The target was the DegV domain-containing 15.5 kDa protein of Staphylococcus aureus.

Target sequence: MAKQIIVTDSTSDLSHEYLKQHNIHVIPLSLTIDGKSYTDQADISSSEYIDHIENDADVKTSQPPIGRFIETYEQLAQDDVEIISIHLSSGLSGTYNTAVQASHMVDGNITVIDSKSISFGLGYQIKQIVELVLLQSKKI

Starting minibinder sequence: SITPEEMKAFLKSLRSISKKRGDDKGIEVLDLQLKYMEDPEFLKGFDKAAENYYYRLIRFFLYQ

Computed backbone of the complex, before any changes:
């Protein structure tokens, strides 16, 4: 049976401990605040960008560049690995569509999922996937 | 901190805004979040997550 490796984006809001425990890889979205570039959750927290919005800063979010998806998928792609890449809703961001495009550019077993969700809702779906992966692992 | 009742009210207000904007994909997201808010298993981690969840909803529905 194939090993499953989960890829998601920074909007999943999963703790660093949970990400490490389950080998979940995060591709961060990009932010600009008054023209200055930041990496979501690496350089700036959710509360920090809300503070900027409340102070009338020009805050813009964009999907991760396609190169980040390609690099991540290439690092993880191996025989007997299924990459499960799950992202915030395609109705909220171009992130899902970018992941789909990247998956077509990399040789590997890559499944890309539109969660139709964000944040705690996306994190909940990931936790459900982790439970399913663990159940399959026990069967082996 | 934000209660499940307060979050549901906020989600419904965002849904009303999305409906006025004709944002069918936004409505789809919000309907799923409202469904999750009725799921006891989902709510088990809610108190700890509520502030970040609220900030993400603000960012992506009000200040995109």
């Amino acid at each position: 049976m194939a090993k499953q490796i989960i890829v998601t984006d920074s909007t999943s809001d999963l703790s660093h401990e949970y990400l490490k425990q389950h080998n979940i890889h995060v591709i961060p979205l990009s932010l600009t605040i008054d023209g200055k570039s930041y990496t979501d959750q690496a350089d700036i927290s959710s509360s920090e960008y809300i503070d900027h919005i409340e102070n009338d800063a020009d805050v813009k979010t964009s999907q991760p560049p396609i190169g980040r998806f390609i690099e991540t998928y290439e690092q993880l792609a191996q025989d007997d690995v299924e990459i499960i890449s799950i992202h915030l809703s395609s109705g909220l961001s171009g992130t899902y569509n970018t992941a789909v495009q990247a998956s077509h550019m990399v040789d590997g077993n890559i499944t890309v999922i539109d969660s139709k969700s964000i944040s705690f809702g996306l994190g909940y779906q990931i936790k459900q996937i982790v439970e399913l992966v663990l159940l399959q692992s026990k069967k082996i | 901190s934000i209660t499940p009742e307060e979050m549901k009210a906020f989600l419904k207000s965002l849904r009303s805004i999305s409906k006025k904007r004709g944002d069918d994909k936004g409505i789809e997201v919000l309907d799923l979040q409202l469904k999750y808010m009725e799921d006891p298993e989902f709510l088990k981690g809610f108190d700890k997550a509520a502030e970040n969840y609220y900030y993400r909803l603000i960012r992506f529905f009000l200040y995109q």

All structures described here were computed, and every gain, loss or lack of change was likewise estimated rather than measured.

## Mutant 1

The binder substitutions p.Lys25Gln and p.Gln64Asn had a neutral predicted effect relative to the starting design, which served as the reference. In helix 2, Gln25 rested against target Gly91 as the lysine had, suggesting that this contact did not need a charge. At the C terminus, Gln64 had only grazed target Leu92, whereas the shorter Asn64 hydrogen-bonded to its backbone. The pair was not retained.

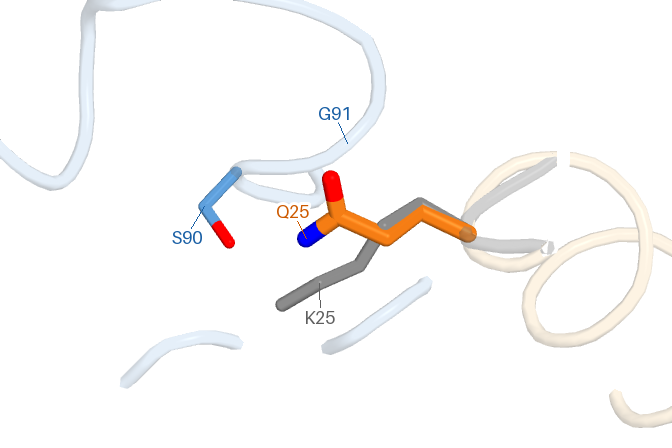
The p.Lys25Gln site near target Ser90 and Gly91, with the old side chain in gray, the new one in orange and target residues in blue. Throughout, dashed lines are the polar contacts of just the one model drawn; the text counts only contacts that most of the models share.

## Mutant 2

The combination of p.Lys12Arg, p.Tyr55Phe and p.Arg56Lys was expected to reduce affinity greatly. Position 12, in helix 1, made no lasting target contact with either side chain. In helix 3, Tyr55 had lain against target Ser46, Ser47 and Ile50, while Arg56 had formed salt bridges with target Asp13 and Asp40 and hydrogen bonds with target Tyr49 and the Ser10 backbone. The mutant settled in a different pose, with Phe55 disengaged and Lys56 paired with target Glu54, beside Ile50. The reference was unchanged.

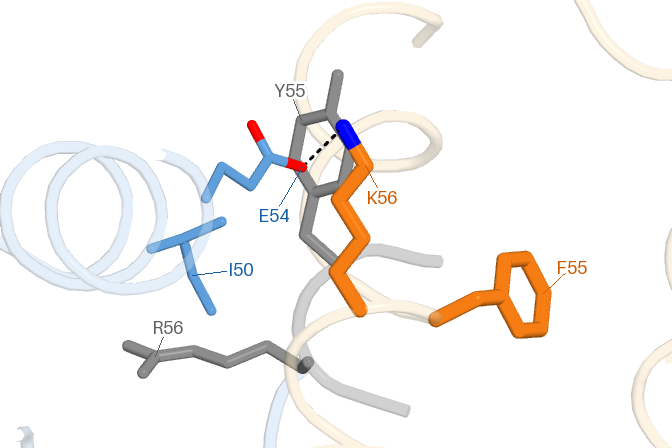
Substitutions p.Arg56Lys and p.Tyr55Phe with target Ile50 and Glu54, the old binder superimposed on the new pose.

## Mutant 3

Made without the helix 1 change, p.Tyr55Phe and p.Arg56Lys were strongly disfavored by the calculation. The same displacement occurred, and binder Gln33 lost its hydrogen bond to target Ser117, so p.Lys12Arg was not needed for the loss. Removing the tyrosine hydroxyl and the branched guanidinium group together may have left too few polar groups to hold helix 3 in place, although their separate contributions were unresolved. Neither substitution was kept.

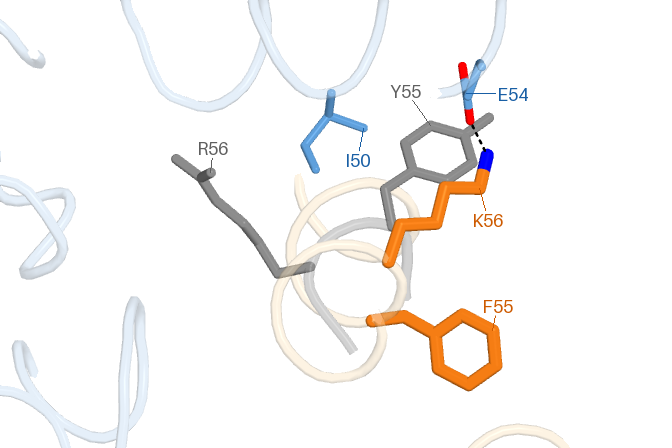
The old binder overlaid on the new pose, showing p.Arg56Lys and p.Tyr55Phe with target Ile50 and Glu54.

## Mutant 4

A design carrying p.Ala49Val, p.Arg56Gln and p.Tyr63Asn, all in helix 3, was expected to bind about as well as the reference. Val49 preserved the contact with target Phe120. Gln56 gave up the arginine's salt bridges but hydrogen-bonded to target Asp13 and Ser46, while Asn63 still touched target Ile53 and added a hydrogen bond to target Tyr49. These new bonds may have offset the lost charge pairing. The starting design remained the reference.

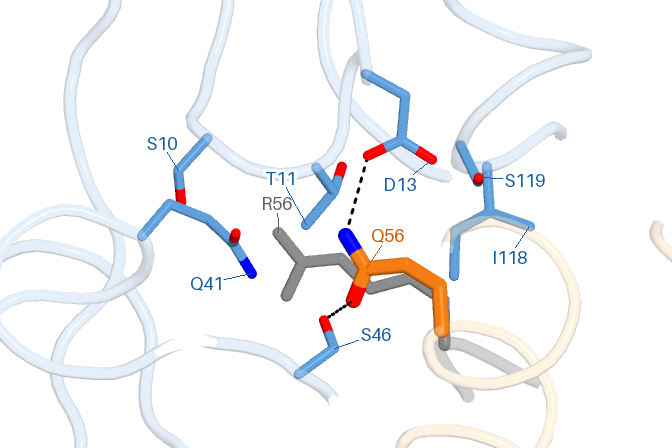
The p.Arg56Gln site among target residues including Ser10, Asp13, Ser46 and Ser119.

## Mutant 5

The predicted effect of p.Phe46Val was negative. This helix 3 position met target Phe120 before and after the change, but a small branched side chain probably covered the target ring less well than another aromatic ring did. Further along the helix, Tyr55 moved from target Ser46 and Ser47 toward Ile53 and Glu54, and binder Ile58 left target Ile50. Phe46 was retained.

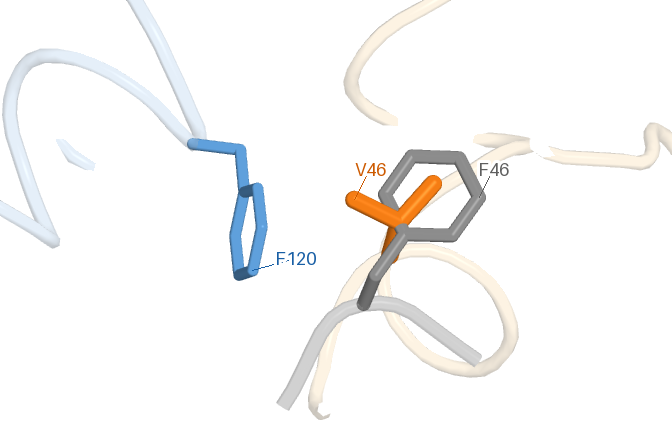
Substitution p.Phe46Val beside target Phe120.

## Mutant 6

With p.Leu32Tyr, p.Phe60Leu and p.Phe61Leu, the design was expected to be a much weaker binder. It could not be placed reliably on the target, so only the old contacts were informative. Leu32 had leaned on target Lys116, Phe61 had touched target Leu92, and Phe60 had occupied a site lined by target Thr11, Thr61, Leu88, Leu92 and Ile118. Leucine may have underfilled that site, but any of the three changes could have contributed. All were discarded.

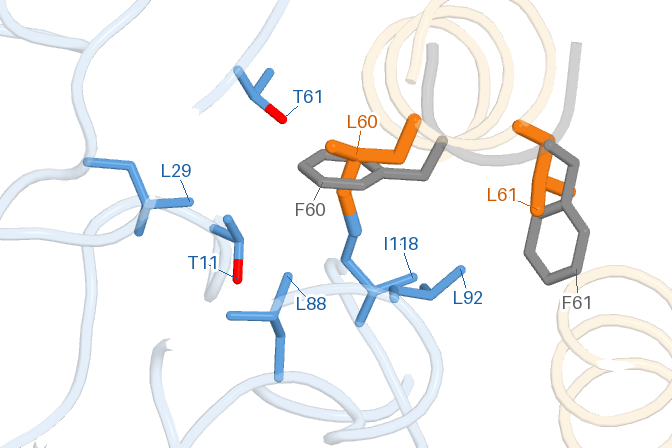
Substitutions p.Phe60Leu and p.Phe61Leu with target Thr11, Leu29, Thr61, Leu88, Leu92 and Ile118.

## Mutant 7

The single substitution p.Ile58Lys was expected to enhance affinity. Ile58, in helix 3, had contacted target Ile50, whereas Lys58 had no persistent partner in this model. Binder Glu51 now touched target Ile50, and binder Tyr55 shifted toward target Ile53. A similar rearrangement had accompanied the loss in mutant 5, so the contacts did not explain the gain. This mutant became the reference.

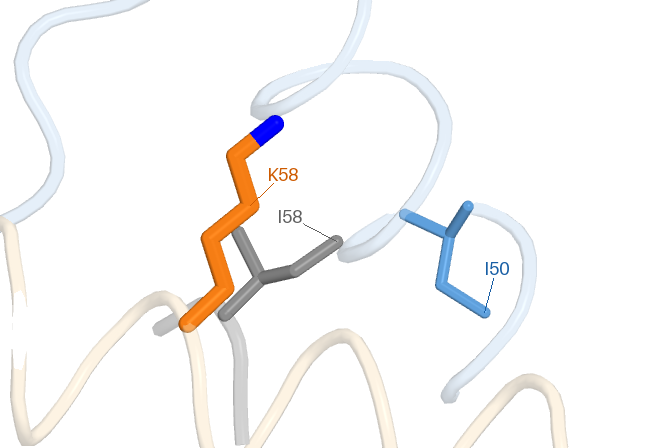
Substitution p.Ile58Lys shown with target Ile50.

## Mutant 8

Adding p.Lys25Gln, p.Tyr53Phe and p.Tyr55Asn had a slightly positive predicted effect. Gln25 stayed against target Gly91, and Phe53 kept the tyrosine's contact with target Phe120 while also reaching Ser119. Tyr55 had bonded to target Glu54, but Asn55 hydrogen-bonded to target Ser46 and Ser47, as did binder Asn52 and Glu51, respectively. A short amide plausibly suited these serine hydroxyls, although its contribution was not isolated. All three substitutions entered the reference.

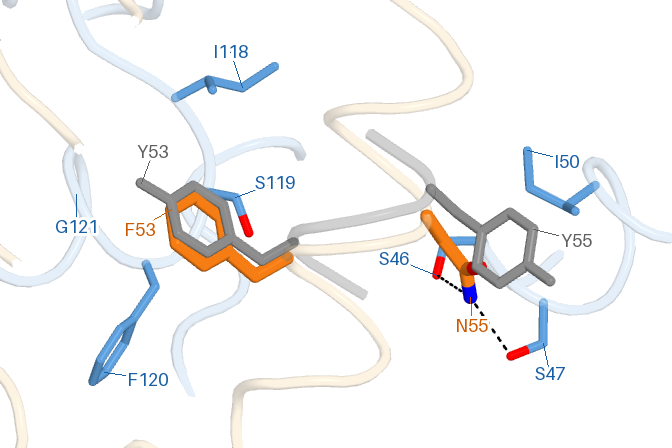
Substitutions p.Tyr55Asn and p.Tyr53Phe with target residues including Ser46, Ser47, Ile50, Ser119 and Phe120.

## Mutant 9

The calculation neither favored nor disfavored p.Phe42Leu. From the loop preceding helix 3, Phe42 had contacted target Phe120, Gly121 and Tyr124. Leucine no longer reached the glycine but still met both aromatic rings, suggesting that a sizeable aliphatic side chain was sufficient here. The reference kept Phe42.

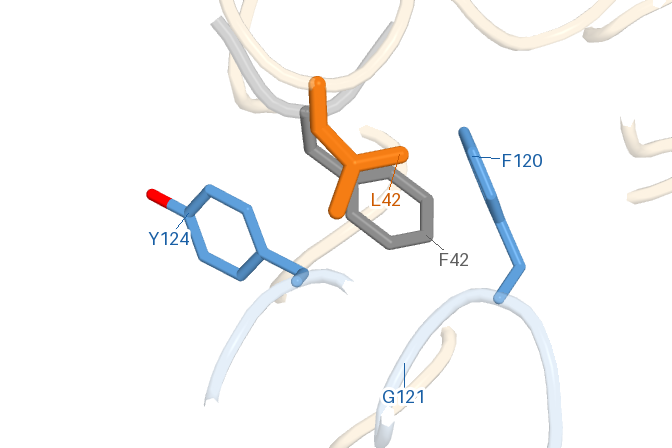
The p.Phe42Leu site with target Phe120, Gly121 and Tyr124.

## Mutant 10

Together, p.Ala49Gln, p.Phe53Trp and p.Arg56Lys were expected to reduce affinity. Gln49 exchanged the alanine's contact with target Phe120 for a hydrogen bond to the target Asp13 backbone. The bulkier Trp53 remained on target Phe120 but touched Asp13 in place of Ser119. Lys56 preserved the salt bridge to target Asp13 but not that to Asp40, and binder Glu28 lost its pairing with target Lys116. The added bulk may have disturbed the fit around target Phe120, and the set was not adopted.

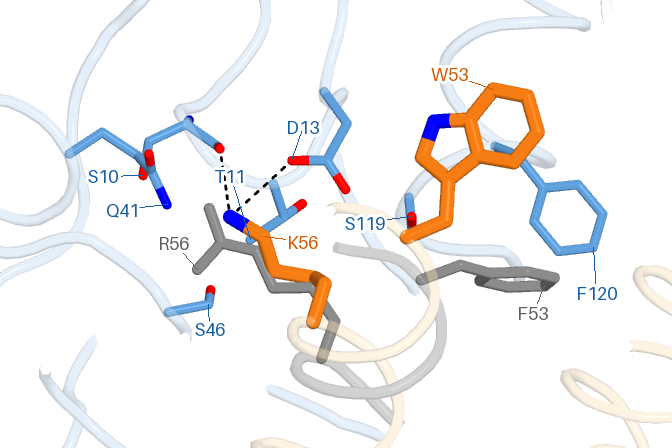
Substitutions p.Arg56Lys and p.Phe53Trp with target residues including Ser10, Asp13, Ser119 and Phe120.

## Mutant 11

On its own, p.Arg56Gln was expected to leave affinity essentially unchanged. Glutamine retained none of the arginine's salt bridges or hydrogen bonds and simply rested against target Ser46 and Ser119. Binder Arg59 took over the pairing with target Asp40, which may have compensated. Arg56 thus appeared less essential than its extensive contacts implied, though it stayed in the reference.

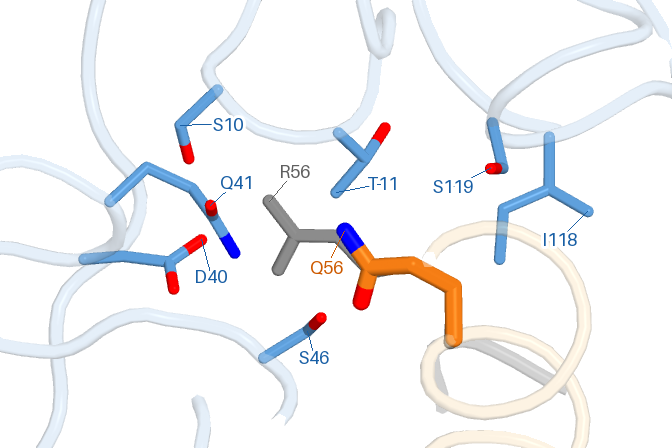
The p.Arg56Gln site with target residues including Ser10, Asp40, Ser46 and Ser119.

## Mutant 12

For p.Ala49Gln with p.Arg56Lys, the predicted effect was negligible. Gln49 bonded to the target Asp13 backbone while keeping contact with target Phe120. Lys56 paired with target Asp13, and binder Arg59 again picked up target Asp40. Mutant 10 differed only by p.Phe53Trp, which implicated the tryptophan in that loss, at least in this background. Lysine at position 56 also evidently did not always displace the binder. The reference was left as it was.

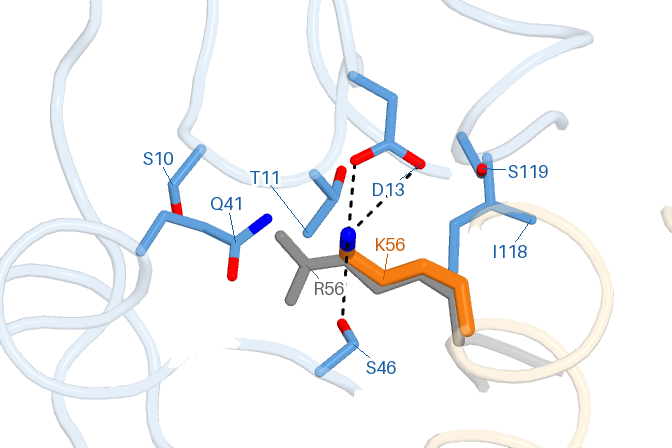
The p.Arg56Lys site with target residues including Thr11, Asp13, Ser46 and Ser119.

## Mutant 13

The pair p.Arg59Leu and p.Gln64Asn was slightly favored by the calculation. Arg59, in helix 3, had touched target Tyr49 and hydrogen-bonded to target Thr61, whereas Leu59 made nonpolar contacts with target Tyr49, Val59 and Thr61. The previously unengaged position 64 now bonded to both the side chain and the backbone of that threonine. Because p.Gln64Asn had been part of a neutral pair in mutant 1, the benefit may have come from the leucine or from the two acting together. Both were carried forward.

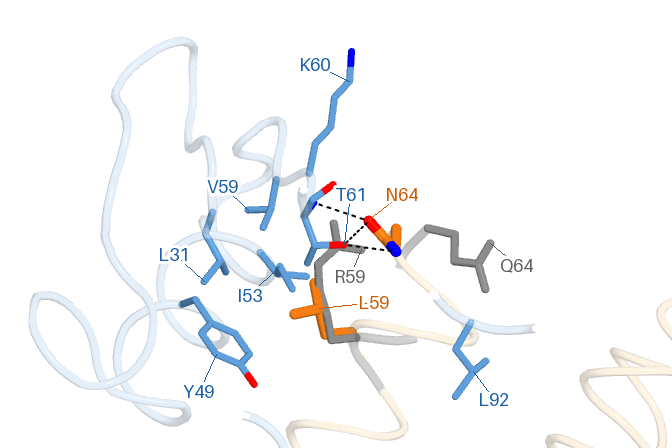
Substitutions p.Arg59Leu and p.Gln64Asn with target residues including Tyr49, Val59 and Thr61.

## Mutant 14

Introducing p.Asn55Phe, p.Leu59Phe and p.Asn64Tyr was expected to give a weaker binder. Phe55 lay against target Ser46, Ser47 and Ile50, and Phe59 extended the leucine's contacts to target Ile50 and Ile53. However, the hydrogen bonds from binder positions 52 and 55 to target Ser46 disappeared, and Tyr64 touched target Thr61 without bonding to it. The extra aromatic surface apparently did not make up for these polar interactions, and the substitutions were dropped.

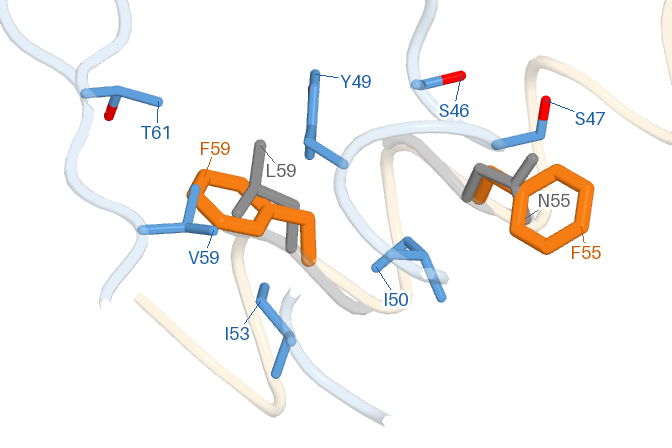
Substitutions p.Leu59Phe and p.Asn55Phe with target residues including Ser46, Tyr49, Ile50, Ile53 and Thr61.

## Final design and target preferences

The best design was mutant 13, which was expected to be a much stronger binder than the starting design. It carried p.Lys25Gln, p.Tyr53Phe, p.Tyr55Asn, p.Ile58Lys, p.Arg59Leu and p.Gln64Asn.

Final sequence: SITPEEMKAFLKSLRSISKKRGDDQGIEVLDLQLKYMEDPEFLKGFDKAAENFYNRLKLFFLYN

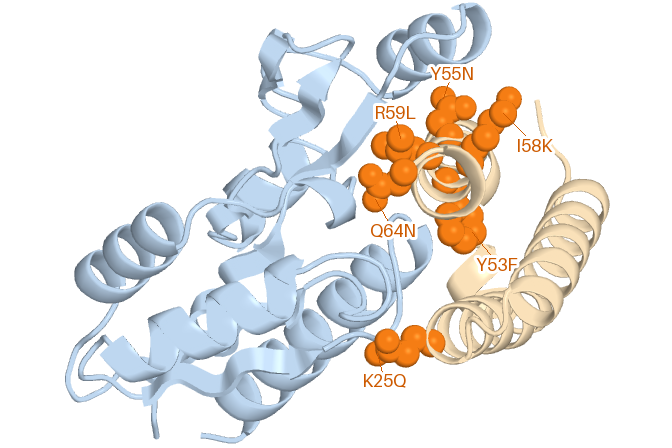
The final complex, with the target in pale blue, the binder in pale orange and side chains differing from the start as orange spheres.

The predictions favored a binder that covered two largely nonpolar regions, chiefly through helix 3. Around target Phe120, they preferred phenylalanine to valine at binder position 46 and to tryptophan at 53, while accepting leucine at 42. In the second region, binder Phe60 and Phe61 met target Leu92 and its surroundings, with binder Leu59 nearby on target Tyr49 and Val59. Helix 2 added polar contacts from Glu28, Gln33 and Tyr36 to target Lys116, Ser117 and Gln125, respectively, although those binder positions were never varied.

Beside these regions, the favored designs placed short amides against target hydroxyls, with Asn55 on Ser46 and Asn64 on Thr61, though each arrived with other substitutions. Lysine in place of isoleucine at binder position 58 was the only change favored in isolation. In the final model it touched target Ile50 and formed a salt bridge with target Glu54, contacts not seen when it was introduced. Binder position 56, facing target Asp13 and Asp40, accepted arginine, glutamine or, in one background, lysine, suggesting that a long polar side chain was sufficient.

The predictions argued against shrinking binder Phe46, enlarging Phe53 to tryptophan, or combining Phe55 with Lys56. They also disfavored replacing both Phe60 and Phe61 with leucine alongside p.Leu32Tyr, and making binder positions 55, 59 and 64 aromatic together.